Engineer: The target is a low-complexity protein from the Parcubacteria group, possibly one domain of it.

Target sequence: MDTELVTAIQRGGATALNAWRQNNLGKSPDLSGADLSRADLLGADLSGADLWGANLSGANLWGANLSRADLLGANLLGADLSEANLWRANLSGADLSEANLWRAHLRGANLWRAKNIPADVLENYLNGLRASVTTGPKGSGE

Starting minibinder: DDDDDDAGISVELPEDEDGNTVTYNLAKPKDSPDDEYPVQIEINGDEPKPKTIPKEEAIEIVEKGLEKAKAQ

Predicted starting complex, target first:
Amino acid sequence: MDTELVTAIQRGGATALNAWRQNNLGKSPDLSGADLSRADLLGADLSGADLWGANLSGANLWGANLSRADLLGANLLGADLSEANLWRANLSGADLSEANLWRAHLRGANLWRAKNIPADVLENYLNGLRASVTTGPKGSGE
Amino acid sequence: DDDDDDAGISVELPEDEDGNTVTYNLAKPKDSPDDEYPVQIEINGDEPKPKTIPKEEAIEIVEKGLEKAKAQ
């Protein structure tokens, strides 16, 4: 965990993180286990960040880029992930209770063992599963 | 490959009559045969056990989990 970065985010939110990224090109933020509860991360660039076990409860992550972020076991209780980019994010074991995932981009995201997955996420998965039943193997002219 | 997701999802069912909690860990359905959909079943938090089920059964499982999620 990068304690100075965590403190900067707690005080300055997404602006502090984005400034850190500009000064640390090619490095992934190490926010593992961080207390970022209720942090203002609106539009933050958290792509590839290490957030496993982090507390993001009540955080504003609207429009945040979390693509390929590691959120293993993270606490996202009541977080606002509306419009967030979660492409190939690892949400395994994460607590999504009361989280808002409206229009979030979850393609490739790992939700294995995630807790309290919101209904709209389950509905999207269900639609994909139903479509897979109607897609037979090609070349079935056998 | 960009759309090739190996990600899965977990669906918790309501408690059965004996008070057991059952969770299904469902893989991405893309290339599974319709009658051999691989899942893992976790009962009361015990070690998950692999099984194959028809996709129609997997659909019913997700529908039940969705009803539970909407009731919350």

All structures and binding changes here are computed predictions, not experimental observations.

The first trial is Asp5Tyr in the binder. What happens?

Analyst: Predicted binding is essentially unchanged. This loop residue trades contact with target Arg107 for neighbouring Gly108. The starting design remains the template, the best design so far.

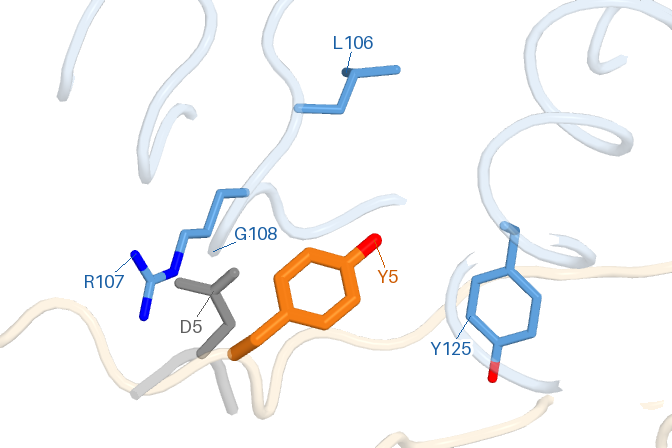
Asp5Tyr near target Arg107 and Gly108, with the old side chain gray, the new one orange and target residues blue. Each close-up shows one of several predicted models, with close polar atoms joined by dashes; a bond that most other predictions lack is treated as absent in the text.

Engineer: What about Asp2Arg/Val62Glu?

Analyst: A large predicted loss, with no reliable placement of the binder. Its Asp2 has no steady contact, but its helix residue Val62 rests against target Tyr125 and Leu126. A charge on that hydrophobic patch is the likelier culprit, though the mutations aren't separated.

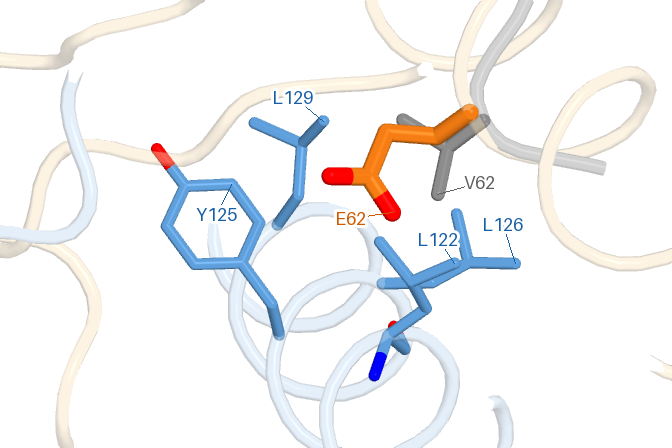
Val62Glu beside target Leu122, Tyr125, Leu126 and Leu129.

Engineer: And Asp5Ala/Ala7Leu/Ser10Asn?

Analyst: They are expected to make little difference. Binder position 5 leaves target Arg107, while Leu7 exchanges target Asn110 for Ala109, Leu111 and Tyr125. The hydrogen bond from strand position 10 moves along the target backbone from Arg113 to Ala114, and binder Glu42 loses its salt bridge to Arg113. Gains and losses may cancel, and the template stays.

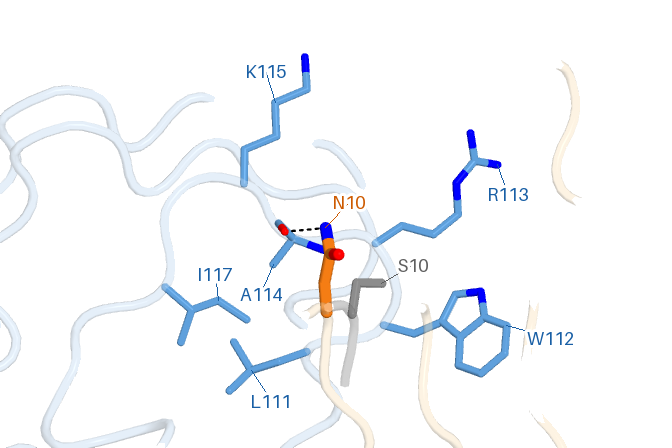
Ser10Asn with target Trp112, Arg113 and Ala114.

Engineer: How does Asp3Glu/Ala58Val fare?

Analyst: It is predicted to bind more weakly. In the template, loop residue Asp3 only grazes target Arg107, as helix residue Ala58 does Leu129. The variant's placement is uncertain, so its contacts can't explain the loss.

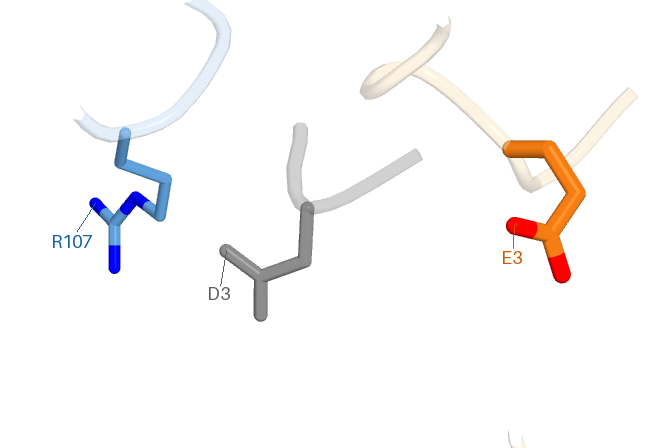
Asp3Glu near target Arg107, with the variant laid onto the template's pose.

Engineer: What does Ile9Tyr/Glu56Val do?

Analyst: The pair is expected to hurt, and no dependable pose emerges. Binder Glu56 has no lasting contact, whereas Ile9, on the first strand, nestles among target Leu111, Ile117, Leu122 and Tyr125. Tyrosine may be too bulky or polar for that hydrophobic cluster.

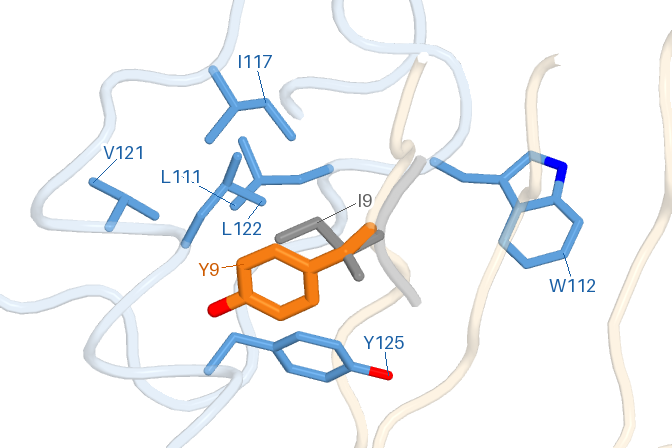
Ile9Tyr among target Leu111, Ile117, Leu122 and Tyr125.

Engineer: And Asp5Asn alone?

Analyst: Predicted binding stays about level, so the template stands. Contact with target Arg107 disappears, suggesting that it contributes little.

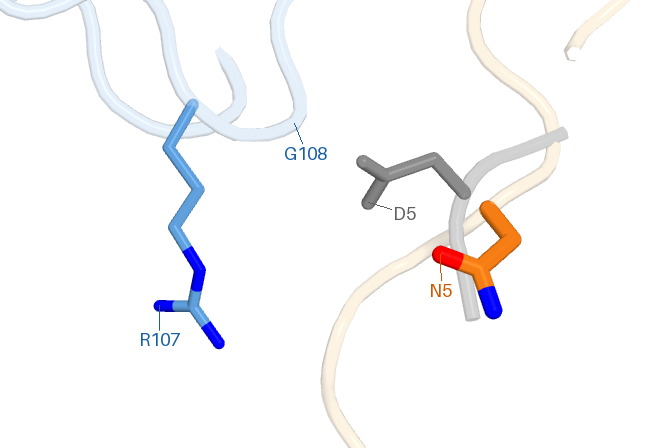
Asp5Asn near target Arg107 and Gly108.

Engineer: What comes of Asp34Asn/Ile59Asp/Val62Ser?

Analyst: Predicted binding is reduced, and the pose is unreliable. Binder Asp34 only brushes target Ser132 and Val133, but Ile59 and Val62 together cover Tyr125, Leu126, Leu129 and Arg130 on the target helix. Short polar replacements probably give up that hydrophobic packing.

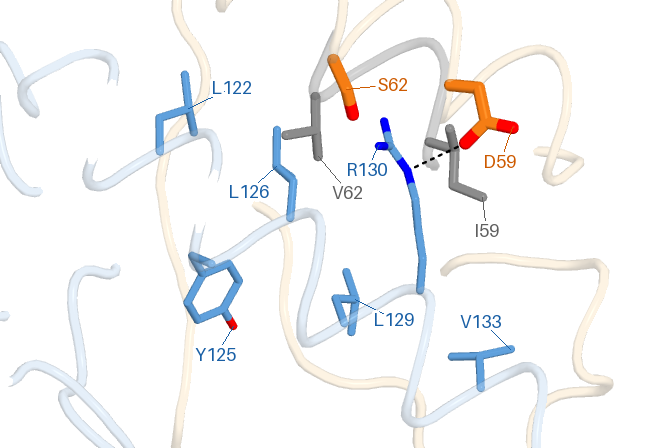
Ile59Asp/Val62Ser facing target Tyr125, Leu126, Leu129 and Arg130.

Engineer: What about Gly8Asn?

Analyst: This design is predicted to bind more tightly and becomes the template. The loop glycine offers only backbone hydrogen bonds, to target Leu111 and Trp112. Asparagine reaches those same backbones with its amide, bonds to Asn110 and lies against Asn110 and Trp112, while its own backbone pairs with target Ala109. This richer network plausibly outweighs nearby losses, including binder Ile9's contact with Leu111.

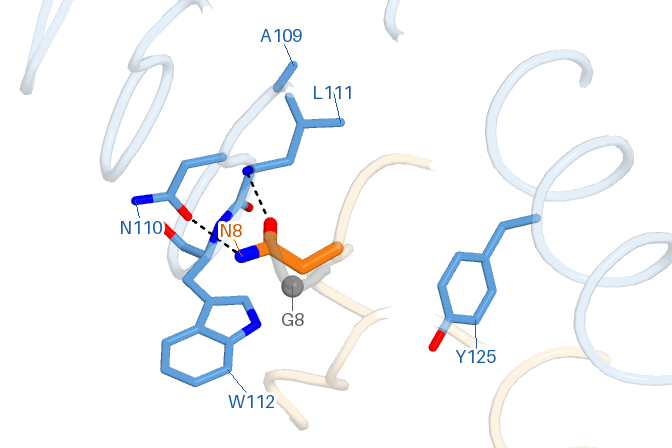
Gly8Asn with target Ala109, Asn110, Leu111 and Trp112.

Engineer: On that template, how does Asp4Lys/Gly45Ala/Leu66Ile do?

Analyst: No real change is predicted, so it isn't kept. Binder position 4 loses a backbone hydrogen bond to target Arg107, and position 45 a faint contact with Arg113. Helix position 66 shifts from target Ala119 and Glu123 to Leu122, Glu123 and Leu126, so either hydrophobic side chain seems acceptable.

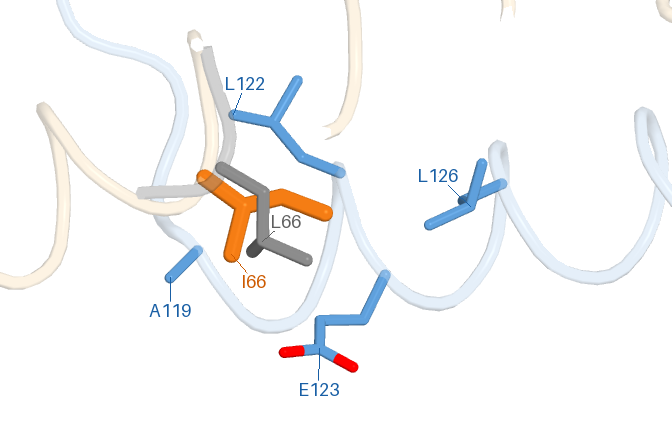
Leu66Ile against target Ala119, Leu122, Glu123 and Leu126.

Engineer: And Val11Ile?

Analyst: Predicted binding is much the same. The longer strand residue makes fuller contact with target Leu122, but hydrogen bonds to the backbones of target Ala114 and Asn116 vanish elsewhere, perhaps offsetting it. Valine stays.

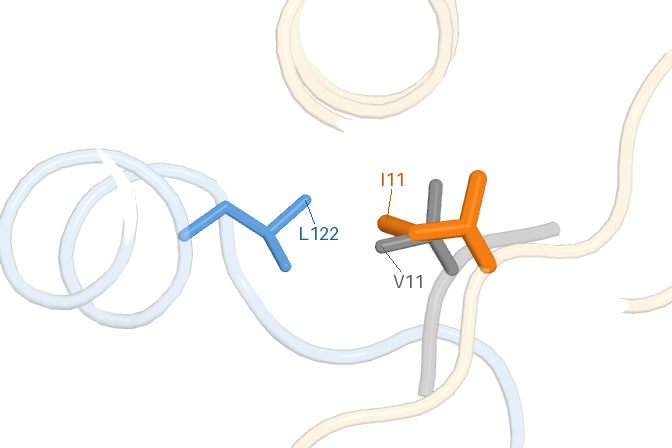
Val11Ile beside target Leu122.

Engineer: What happens with Asp6Phe/Ala7Pro/Glu12Thr?

Analyst: A predicted gain, and all three join the template. Where binder Asp6 hardly reaches target Gly108, Phe6 pairs backbones with it and leans on Asn124 and Gly128. Binder Pro7 keeps alanine's contact with target Ala109 and adds Leu106 and Leu111. Strand position 12 gives up target Lys115 and Asn116. The loop's added nonpolar packing is a plausible cause, but no mutation is isolated.

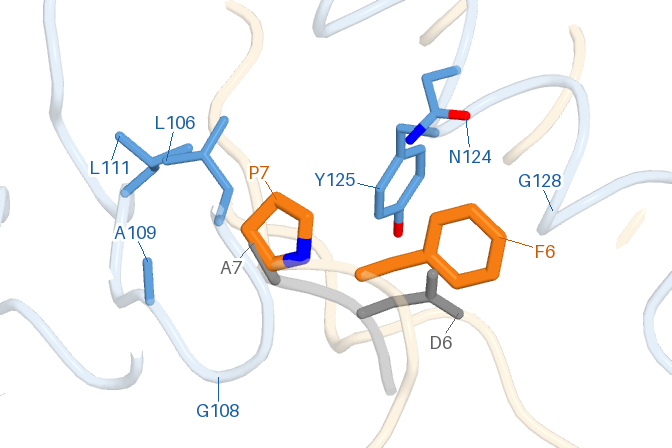
Asp6Phe/Ala7Pro with target Leu106, Gly108, Leu111, Asn124 and Gly128.

Engineer: How about Asp31Phe/Ala58Ile/Ala69Ile?

Analyst: That is predicted to weaken binding greatly, and is dropped. Binder Ile58 meets target Leu129 more fully and Ile69 adds Leu122, but loop position 31 loses its hydrogen bond and packing with target Val133. Binder Asn8 also loses its side-chain hydrogen bonds. The bulkier helix residues may shift the fit, though Phe31 could equally be responsible.

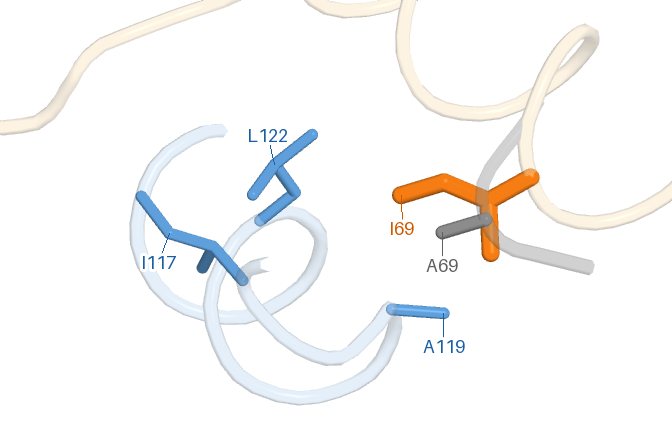
Ala69Ile near target Ile117, Ala119 and Leu122.

Engineer: What does Asp35Asn do?

Analyst: It is expected to help, and is carried forward. Neither residue at this loop position steadily touches the target. Binder Pro29 gains a hydrogen bond to target Ser132 while binder Lys55 loses one. Removing a negative charge might matter, but the contacts don't explain the gain.

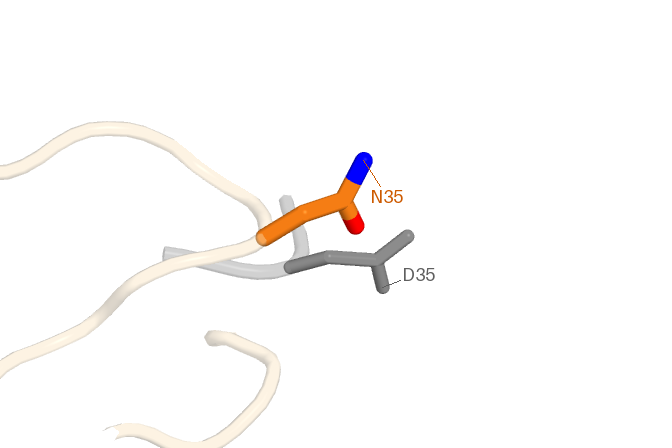
Asp35Asn, with no target residue close enough to be drawn.

Engineer: And Asp3Ser/Tyr37Met?

Analyst: Predicted binding is improved, making this the template. Binder position 3 has no steady contact either way. On the third strand, Met37 still meets target Leu129 but lacks tyrosine's hydrogen bond to Tyr125. Binder Asn35 now touches target Val133 and bonds to Thr134, while binder Pro29 and Asp34 lose hydrogen bonds. Flexible methionine may let that loop settle differently, though it isn't tested alone.

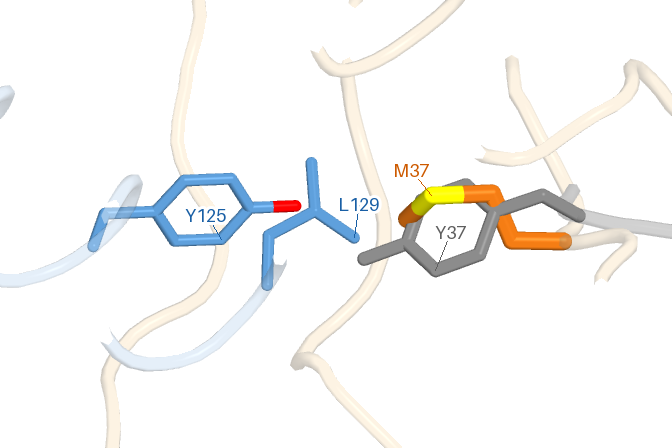
Tyr37Met beside target Tyr125 and Leu129.

Engineer: What about Pro7Gln/Asn8Trp?

Analyst: The variant is predicted to bind far more weakly, so the template holds. Binder Gln7 merely skims the target loop, losing proline's packing against Leu106, Ala109 and Leu111. Binder Trp8 touches target Trp112 and pairs backbones with Leu111, but the amide's hydrogen bonds are gone, as is binder Phe6's bond to Gly108. Together the mutations appear to undo the fit between the loops.

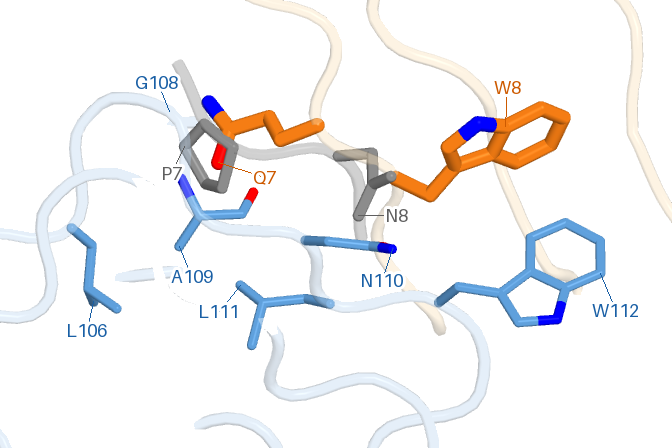
Pro7Gln/Asn8Trp with target Leu106, Ala109, Asn110, Leu111 and Trp112.

Engineer: And Ser3Tyr?

Analyst: Predicted binding is effectively unchanged, and serine stays. Unlike serine, tyrosine reaches the target, bonding to the Ala131 backbone and touching Ser132. Contacts from a probably mobile chain end may be worth little.

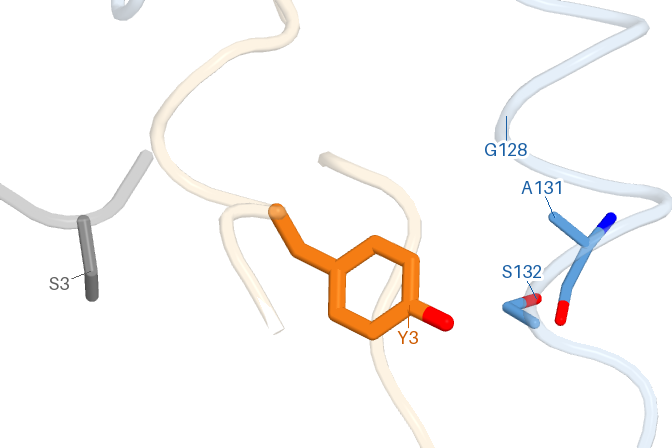
Ser3Tyr near target Ala131 and Ser132, with the old binder laid onto the new pose.

Engineer: Which design is best overall?

Analyst: The one carrying Asp3Ser/Asp6Phe/Ala7Pro/Gly8Asn/Glu12Thr/Asp35Asn/Tyr37Met. It is predicted to bind far more tightly than the start, with a confidently modelled interface.

Its sequence: DDSDDFPNISVTLPEDEDGNTVTYNLAKPKDSPDNEMPVQIEINGDEPKPKTIPKEEAIEIVEKGLEKAKAQ

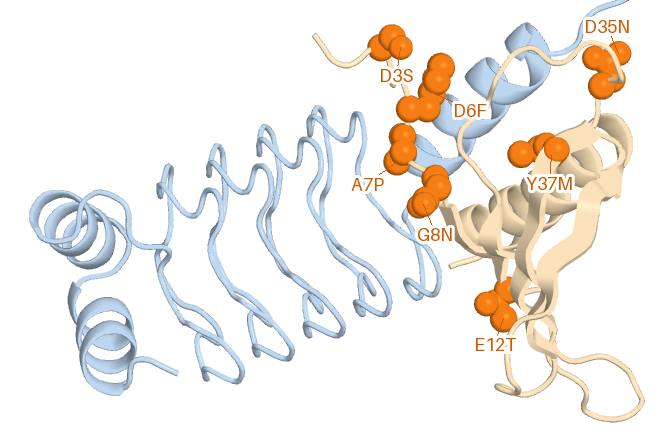
The final complex, with the target pale blue, the binder pale orange and side chains that differ from the start as orange spheres.

Engineer: So what does this target want from a binder?

Analyst: Along the target loop from Leu106 to Trp112, the predictions favor nonpolar rings at binder positions 6 and 7, followed by a small hydrogen-bonding amide, Asn8. Against the target helix, especially Tyr125, Leu126 and Leu129, they favor hydrophobic side chains: binder Ile9, Met37, Ile59 and Val62. They also prefer neutral asparagine to aspartate at binder position 35, which ends up beside target Val133 and Thr134. Only Asn8 and Asn35 show predicted gains as single mutations.

The predictions argue against polar or charged residues at binder positions 59 and 62, tyrosine at 9, replacing Pro7 and Asn8 with glutamine and tryptophan, and possibly enlarging Ala58, although each warning comes from combined mutations. Swapping side chains at position 5, or adding contacts at position 3, is expected to achieve little.